Mutating a minibinder against a Burkholderiales IrrE N-terminal-like domain-containing protein

The target is an IrrE N-terminal-like domain-containing protein from Burkholderiales.

Target sequence: MKPDHRESNSLEERGRTRRIEHLANNFAAGLLMPARALEQLIDKRHITDTGHLAGVAGELRVAPVALAWRLFNMGWIDEGTRDALRQERARAPISSIPKRFSPSFVSLLHRAIDRGRLSARKAAKVMGMSLPQLTDLFAEHSLAAPFEL

Starting binder sequence: SRSDREILESLIENLEDEIDMFEVLLDEGDDDFSDEDLEDIFEFFVSLIESYFERVEELSSEEYRIVAIRAIQFYIRELYRLYRRAIRRRRRR

Computed backbone of the complex, before any changes:
Amino acid sequence: MKPDHRESNSLEERGRTRRIEHLANNFAAGLLMPARALEQLIDKRHITDTGHLAGVAGELRVAPVALAWRLFNMGWIDEGTRDALRQERARAPISSIPKRFSPSFVSLLHRAIDRGRLSARKAAKVMGMSLPQLTDLFAEHSLAAPFEL
Amino acid sequence: SRSDREILESLIENLEDEIDMFEVLLDEGDDDFSDEDLEDIFEFFVSLIESYFERVEELSSEEYRIVAIRAIQFYIRELYRLYRRAIRRRRRR
């Protein structure tokens, strides 16, 4: 038997794990997928029909996998139906999301950074860009970068 | 490292950064941009957060997958709450 690693049992790591679990447990899991809305949108005669459930996920603006876990945790579907609905990921490939931004969005982003409301580094991180790439985005919209490289 | 813990902690940090950025952008756009512009920004951030559901499959532990899913759901709810508050505030003007 291999002894447990001290890092996995550290007070700091255990405390962080519990905070994450508290975060997940302490907030109503159903605000975006409230049971009342699910009862109105889901035809229980078709509760195992992944096409139907994927359509409901679209109406709720959640990924099918999120709906699958919600319904499984509520006891509405079994593990087999959950796993089948999780396979509905072929709806739209997320990895090919185009990086075209509306002029309104780019202008707003530029203003927030220019006014010091948002750091350029955080904005670039959220958008999955380097600072030079963010500079290029602003230049594409005829805006001078509001930060130094 | 690809440990489940490291993946989950990185995910939550990114989700917090996205919520913070979204809130700043809502405040900056409150007076100058149409409700349609703000809806577009909201939908952009929803799509960013929803992309993390694909990352849940990288977690090997069922417990960590469940926690990740609940965290993503929580931040989508926070995103929606902030958006609704911004729209309500604008309509009262």

Nothing here has been tested in an assay, so every structure and every effect on binding is a model's prediction.

The first mutant changes the starting binder, our initial template, by E to H at position 13 and L to P at position 25. It ranks lower. In the template, E13 forms a salt bridge with target K125, and L25 rests against target F105 and L108. The mutant cannot be placed reliably on the target. Proline may disrupt the first helix, though the two mutations are not tested separately.

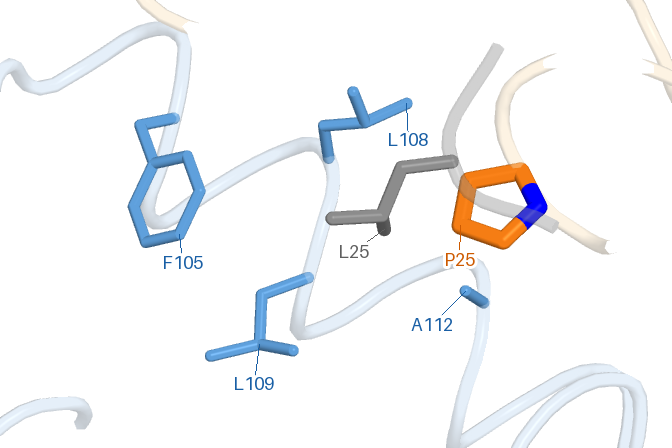
L to P at position 25, with the old side chain in gray, the new one in orange, and target F105, L108, L109 and A112 in blue. In every panel, a dashed line is a polar contact in that particular model; the text counts only contacts that most of the models share.

Next come D to W at position 17 and E to V at position 50, a pair predicted to be neutral. W17 lies against target K122 and K125 but gives up the aspartate's salt bridge to K125. V50 meets target L32 and V62, whereas the glutamate only grazed the surface. Added nonpolar contact may offset the lost charge pair. The template stays as it is.

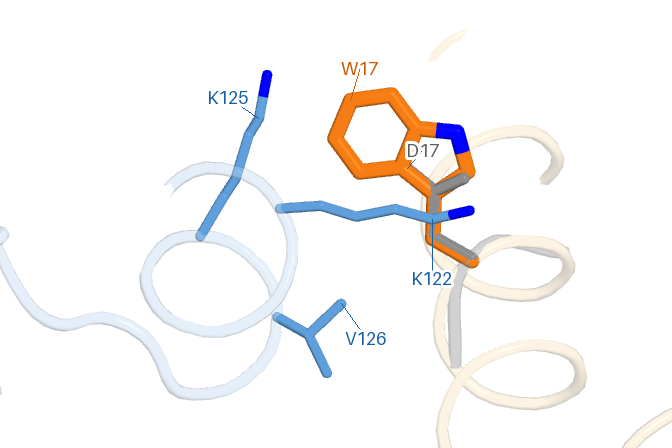
D to W at position 17, beside target K122, K125 and V126.

A mutant with D to E at position 37 and S to G at position 51 outperforms the template in silico. E37 hydrogen bonds to target S104 just as the aspartate did, and G51 loses the serine's faint contact with target I94. The binder shifts, but the contacts do not explain the gain. This mutant becomes the template.

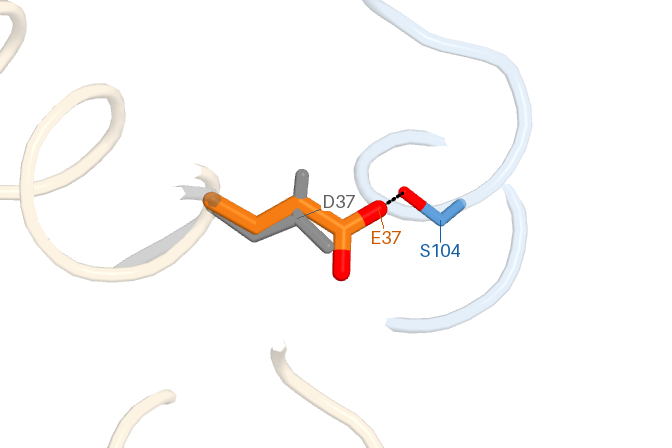
D to E at position 37, beside target S104.

Changing V to A at position 24 and F to Q at position 53 is expected to hurt. A24 still touches target R117, but Q53 loses the phenylalanine's contact with target A66, and binder E57 loses its salt bridge to target R86. A polar amide is probably a poor substitute for a ring on this nonpolar patch. Neither mutation is kept.

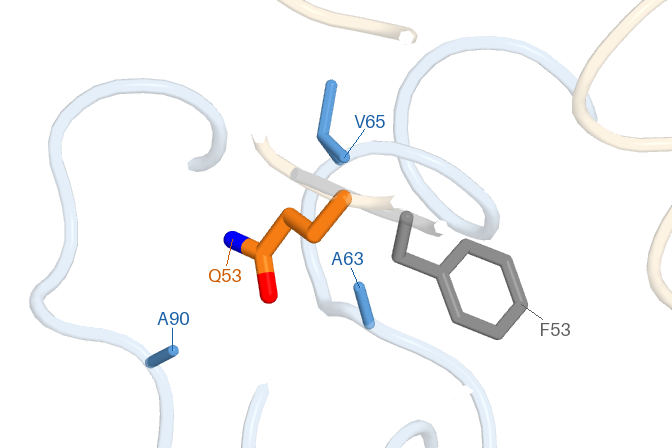
F to Q at position 53, with target A63, V65 and A90.

The combination of D to L at position 17 and R to L at position 65 ranks far lower and is dropped. The template's D17 pairs with target K122 and K125, while its R65 has no stable partner. The mutant has no dependable modelled placement. Leucine cannot form salt bridges, but tryptophan was tolerated at 17, so lost charge there is an incomplete explanation.

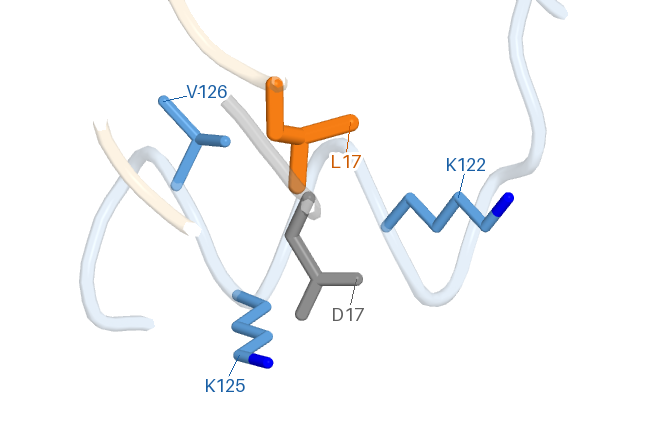
D to L at position 17, near target K122, K125 and V126.

With I to Q at position 69 and I to Y at position 76, the design ranks about level with the template, which is retained. Q69 keeps contact with target W69 and adds a hydrogen bond to target N73. Y76 leaves the isoleucine's partners, target A28 and L32, and only brushes V62. The gain and loss may cancel.

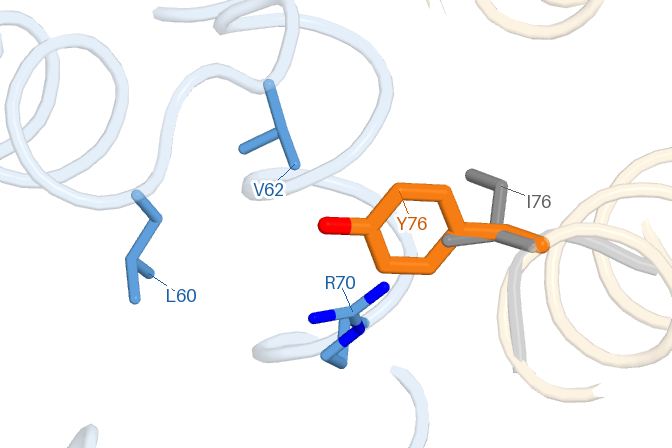
I to Y at position 76, with target L60, V62 and R70.

Another mutant carries D to W at position 32 and R to K at position 70. It underperforms in silico and is set aside. W32 trades a salt bridge with target R111 for packing against S107 and R111, and K70 loses the arginine's contacts with target I20 and E21. Binder E28 also loses its backbone hydrogen bond to target R111. Either mutation could be responsible.

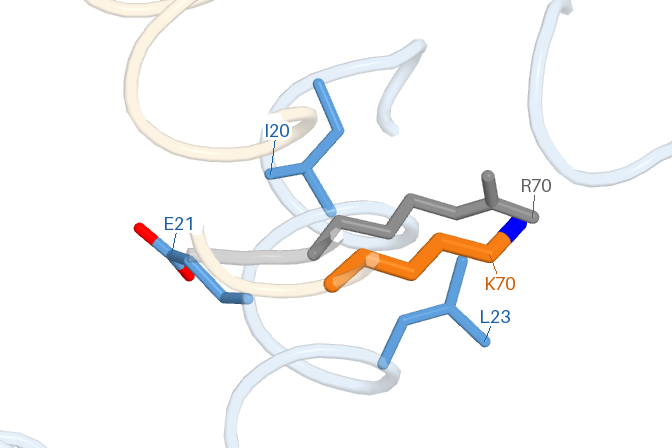
R to K at position 70, near target I20, E21 and L23.

Mutating E to R at position 28 and I to V at position 76 is predicted to be strongly deleterious. The template's E28 forms salt bridges with target R111, R115 and R117, and its I76 touches target A28 and L32. No trustworthy arrangement emerges for the mutant, but an arginine facing that positive cluster would probably be repelled. Both mutations are discarded.

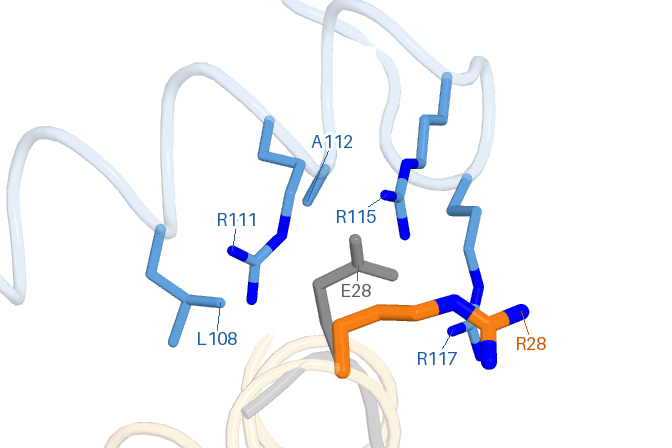
E to R at position 28, with target R111, R115 and R117.

The pairing of M to L at position 21 and V to I at position 46 underperforms badly in silico, leaving the template unchanged. Binder M21 nestles among target L118, A123, V126 and M127, and binder V46 touches target L32. The mutant's placement is too uncertain to give contacts. Both mutations preserve hydrophobicity, which suggests that shape matters at one or both sites.

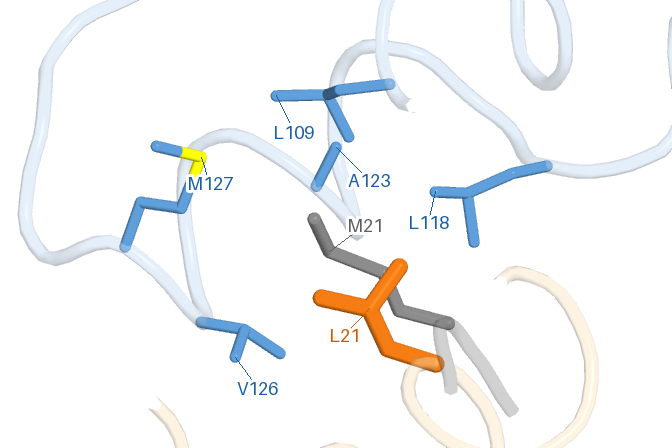
M to L at position 21, among target L118, A123, V126 and M127.

Now take D to E at position 35 and E to R at position 50. This mutant ranks far higher and becomes the template. Position 35 has no lasting target contact in either form. Position 50 moves from target V62 to L32, and as the binder resettles, its F53 gains contact with both. Better seating of that ring may underlie the gain, although neither mutation is tested alone.

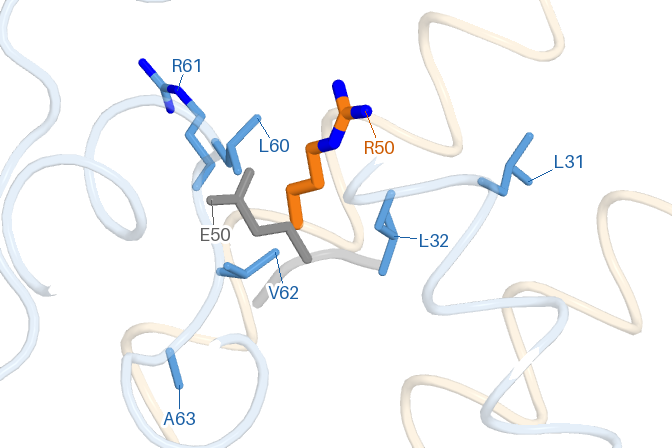
E to R at position 50, near target L32, R61 and V62.

Introducing R to E at position 65 and F to Y at position 74 is predicted to be beneficial. Neither old side chain holds a steady contact in the template. E65 now lies against target V65, hydrogen bonds to target W69 and forms a salt bridge with target R86, while Y74 reaches target L23. An acid plausibly suits the neighborhood of R86 better than another arginine does. Both mutations join the template.

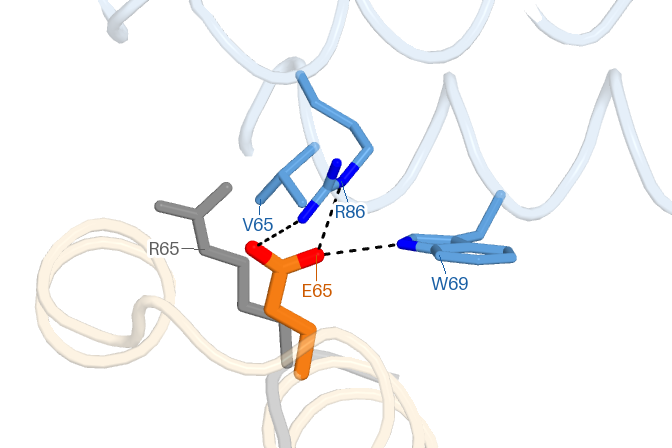
R to E at position 65, with target V65, W69 and R86.

A mutant combining I to M at position 12 and E to L at position 16 is expected to hurt considerably. The template's I12 skims target R16, and its E16 forms a salt bridge with that arginine. Neither replacement engages the target, and the distant bridge between binder E62 and target R82 also disappears. Those lost charge pairs may explain the drop. The mutant is not kept.

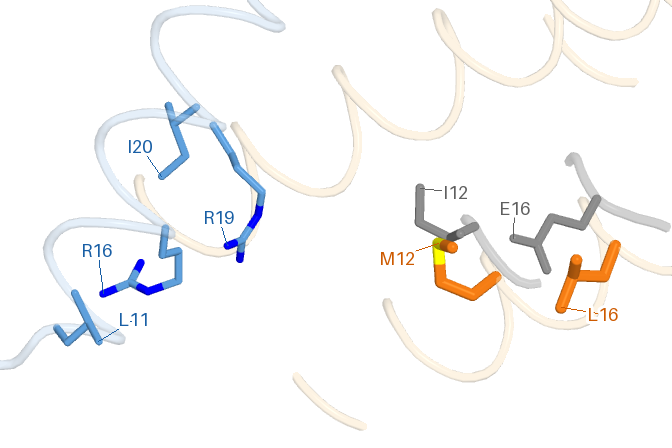
I to M at position 12 and E to L at position 16, near target R16, R19 and I20.

With E to K at position 28 and Y to F at position 64, the design ranks far below the template and is dropped. K28 still touches target R117 but loses the glutamate's salt bridges to the arginine cluster. Position 64 has no stable target partner before or after. As with arginine at 28, charge reversal is the likely cause.

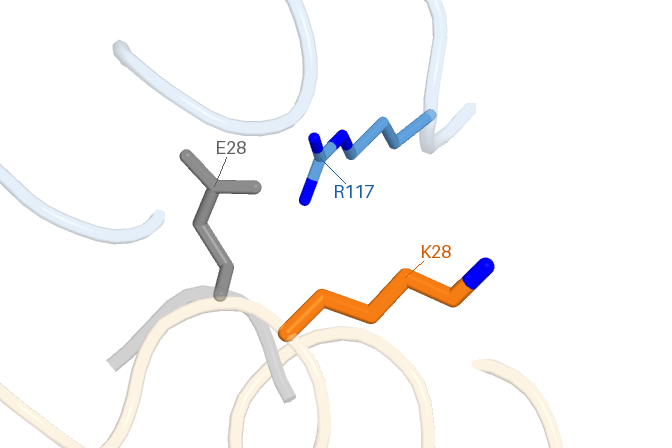
E to K at position 28, beside target R117.

Changing F to Y at position 53 and E to G at position 57 is predicted to be deleterious. Binder F53 sits against target L32, V62, A63 and A66, whereas tyrosine only grazes that region. G57 loses the glutamate's packing and hydrogen bonds around target A63, R89 and A90. The hydroxyl may fit the nonpolar patch poorly, and glycine may loosen the second helix. The template stands.

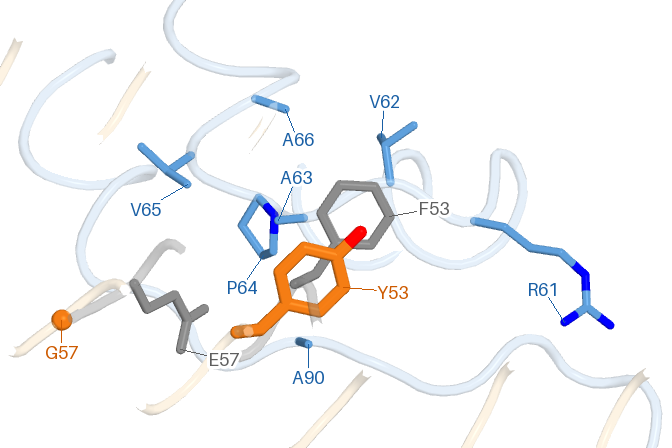
F to Y at position 53 and E to G at position 57, with target V62, A63, A66 and A90.

The mutant with E to F at position 37 and E to W at position 65 underperforms by a wide margin in silico and is discarded. F37 touches target S104 and F105 but forfeits the hydrogen bond to S104. W65 hardly reaches target V65 and loses the links to target W69 and R86. Aromatic bulk seems not to compensate for these polar interactions.

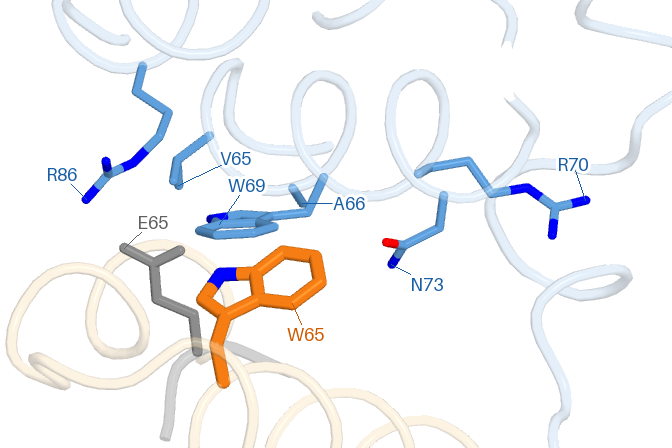
E to W at position 65, near target V65, W69 and R86.

The best design overall ranks far above the start and has a confidently predicted interface. It carries D to E at positions 35 and 37, E to R at position 50, S to G at position 51, R to E at position 65 and F to Y at position 74.

Final binder sequence: SRSDREILESLIENLEDEIDMFEVLLDEGDDDFSEEELEDIFEFFVSLIRGYFERVEELSSEEYEIVAIRAIQYYIRELYRLYRRAIRRRRRR

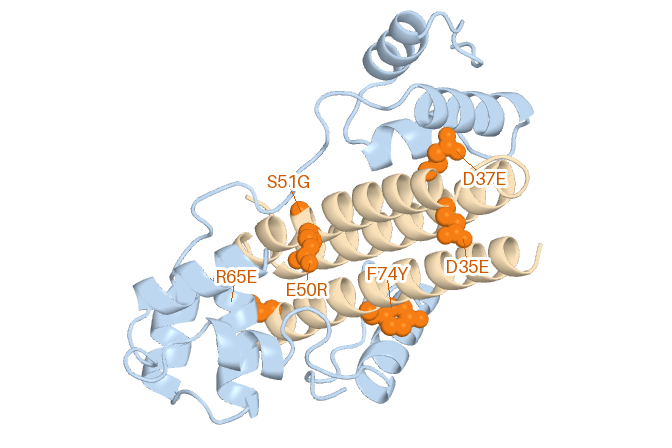
The final complex, with the target in pale blue, the binder in pale orange, and side chains that differ from the start as orange spheres.

The predictions favor a binder that meets this target's basic residues with acids: E28 at target R111, R115 and R117, E16 at target R16, D32 at target R111, and E65 at target R86. They also favor well-fitted hydrophobic side chains, with M21 among target L118, A123, V126 and M127, L25 against target F105 and L108, and F53 on the patch around target L32 and V62. The preferred design adds hydrogen bonds from E37 to target S104 and from R50 and E57 to the target backbone, and sets Y74 against target L23.

Because the mutations come in pairs, lessons about single positions remain inferences. Within that limit, the predictions argue against a positive charge at binder position 28, proline at 25, added polarity at 53, and hydrophobic replacements for the acids at 16 and 65. Even conservative changes of shape at 21 or 46 call for caution.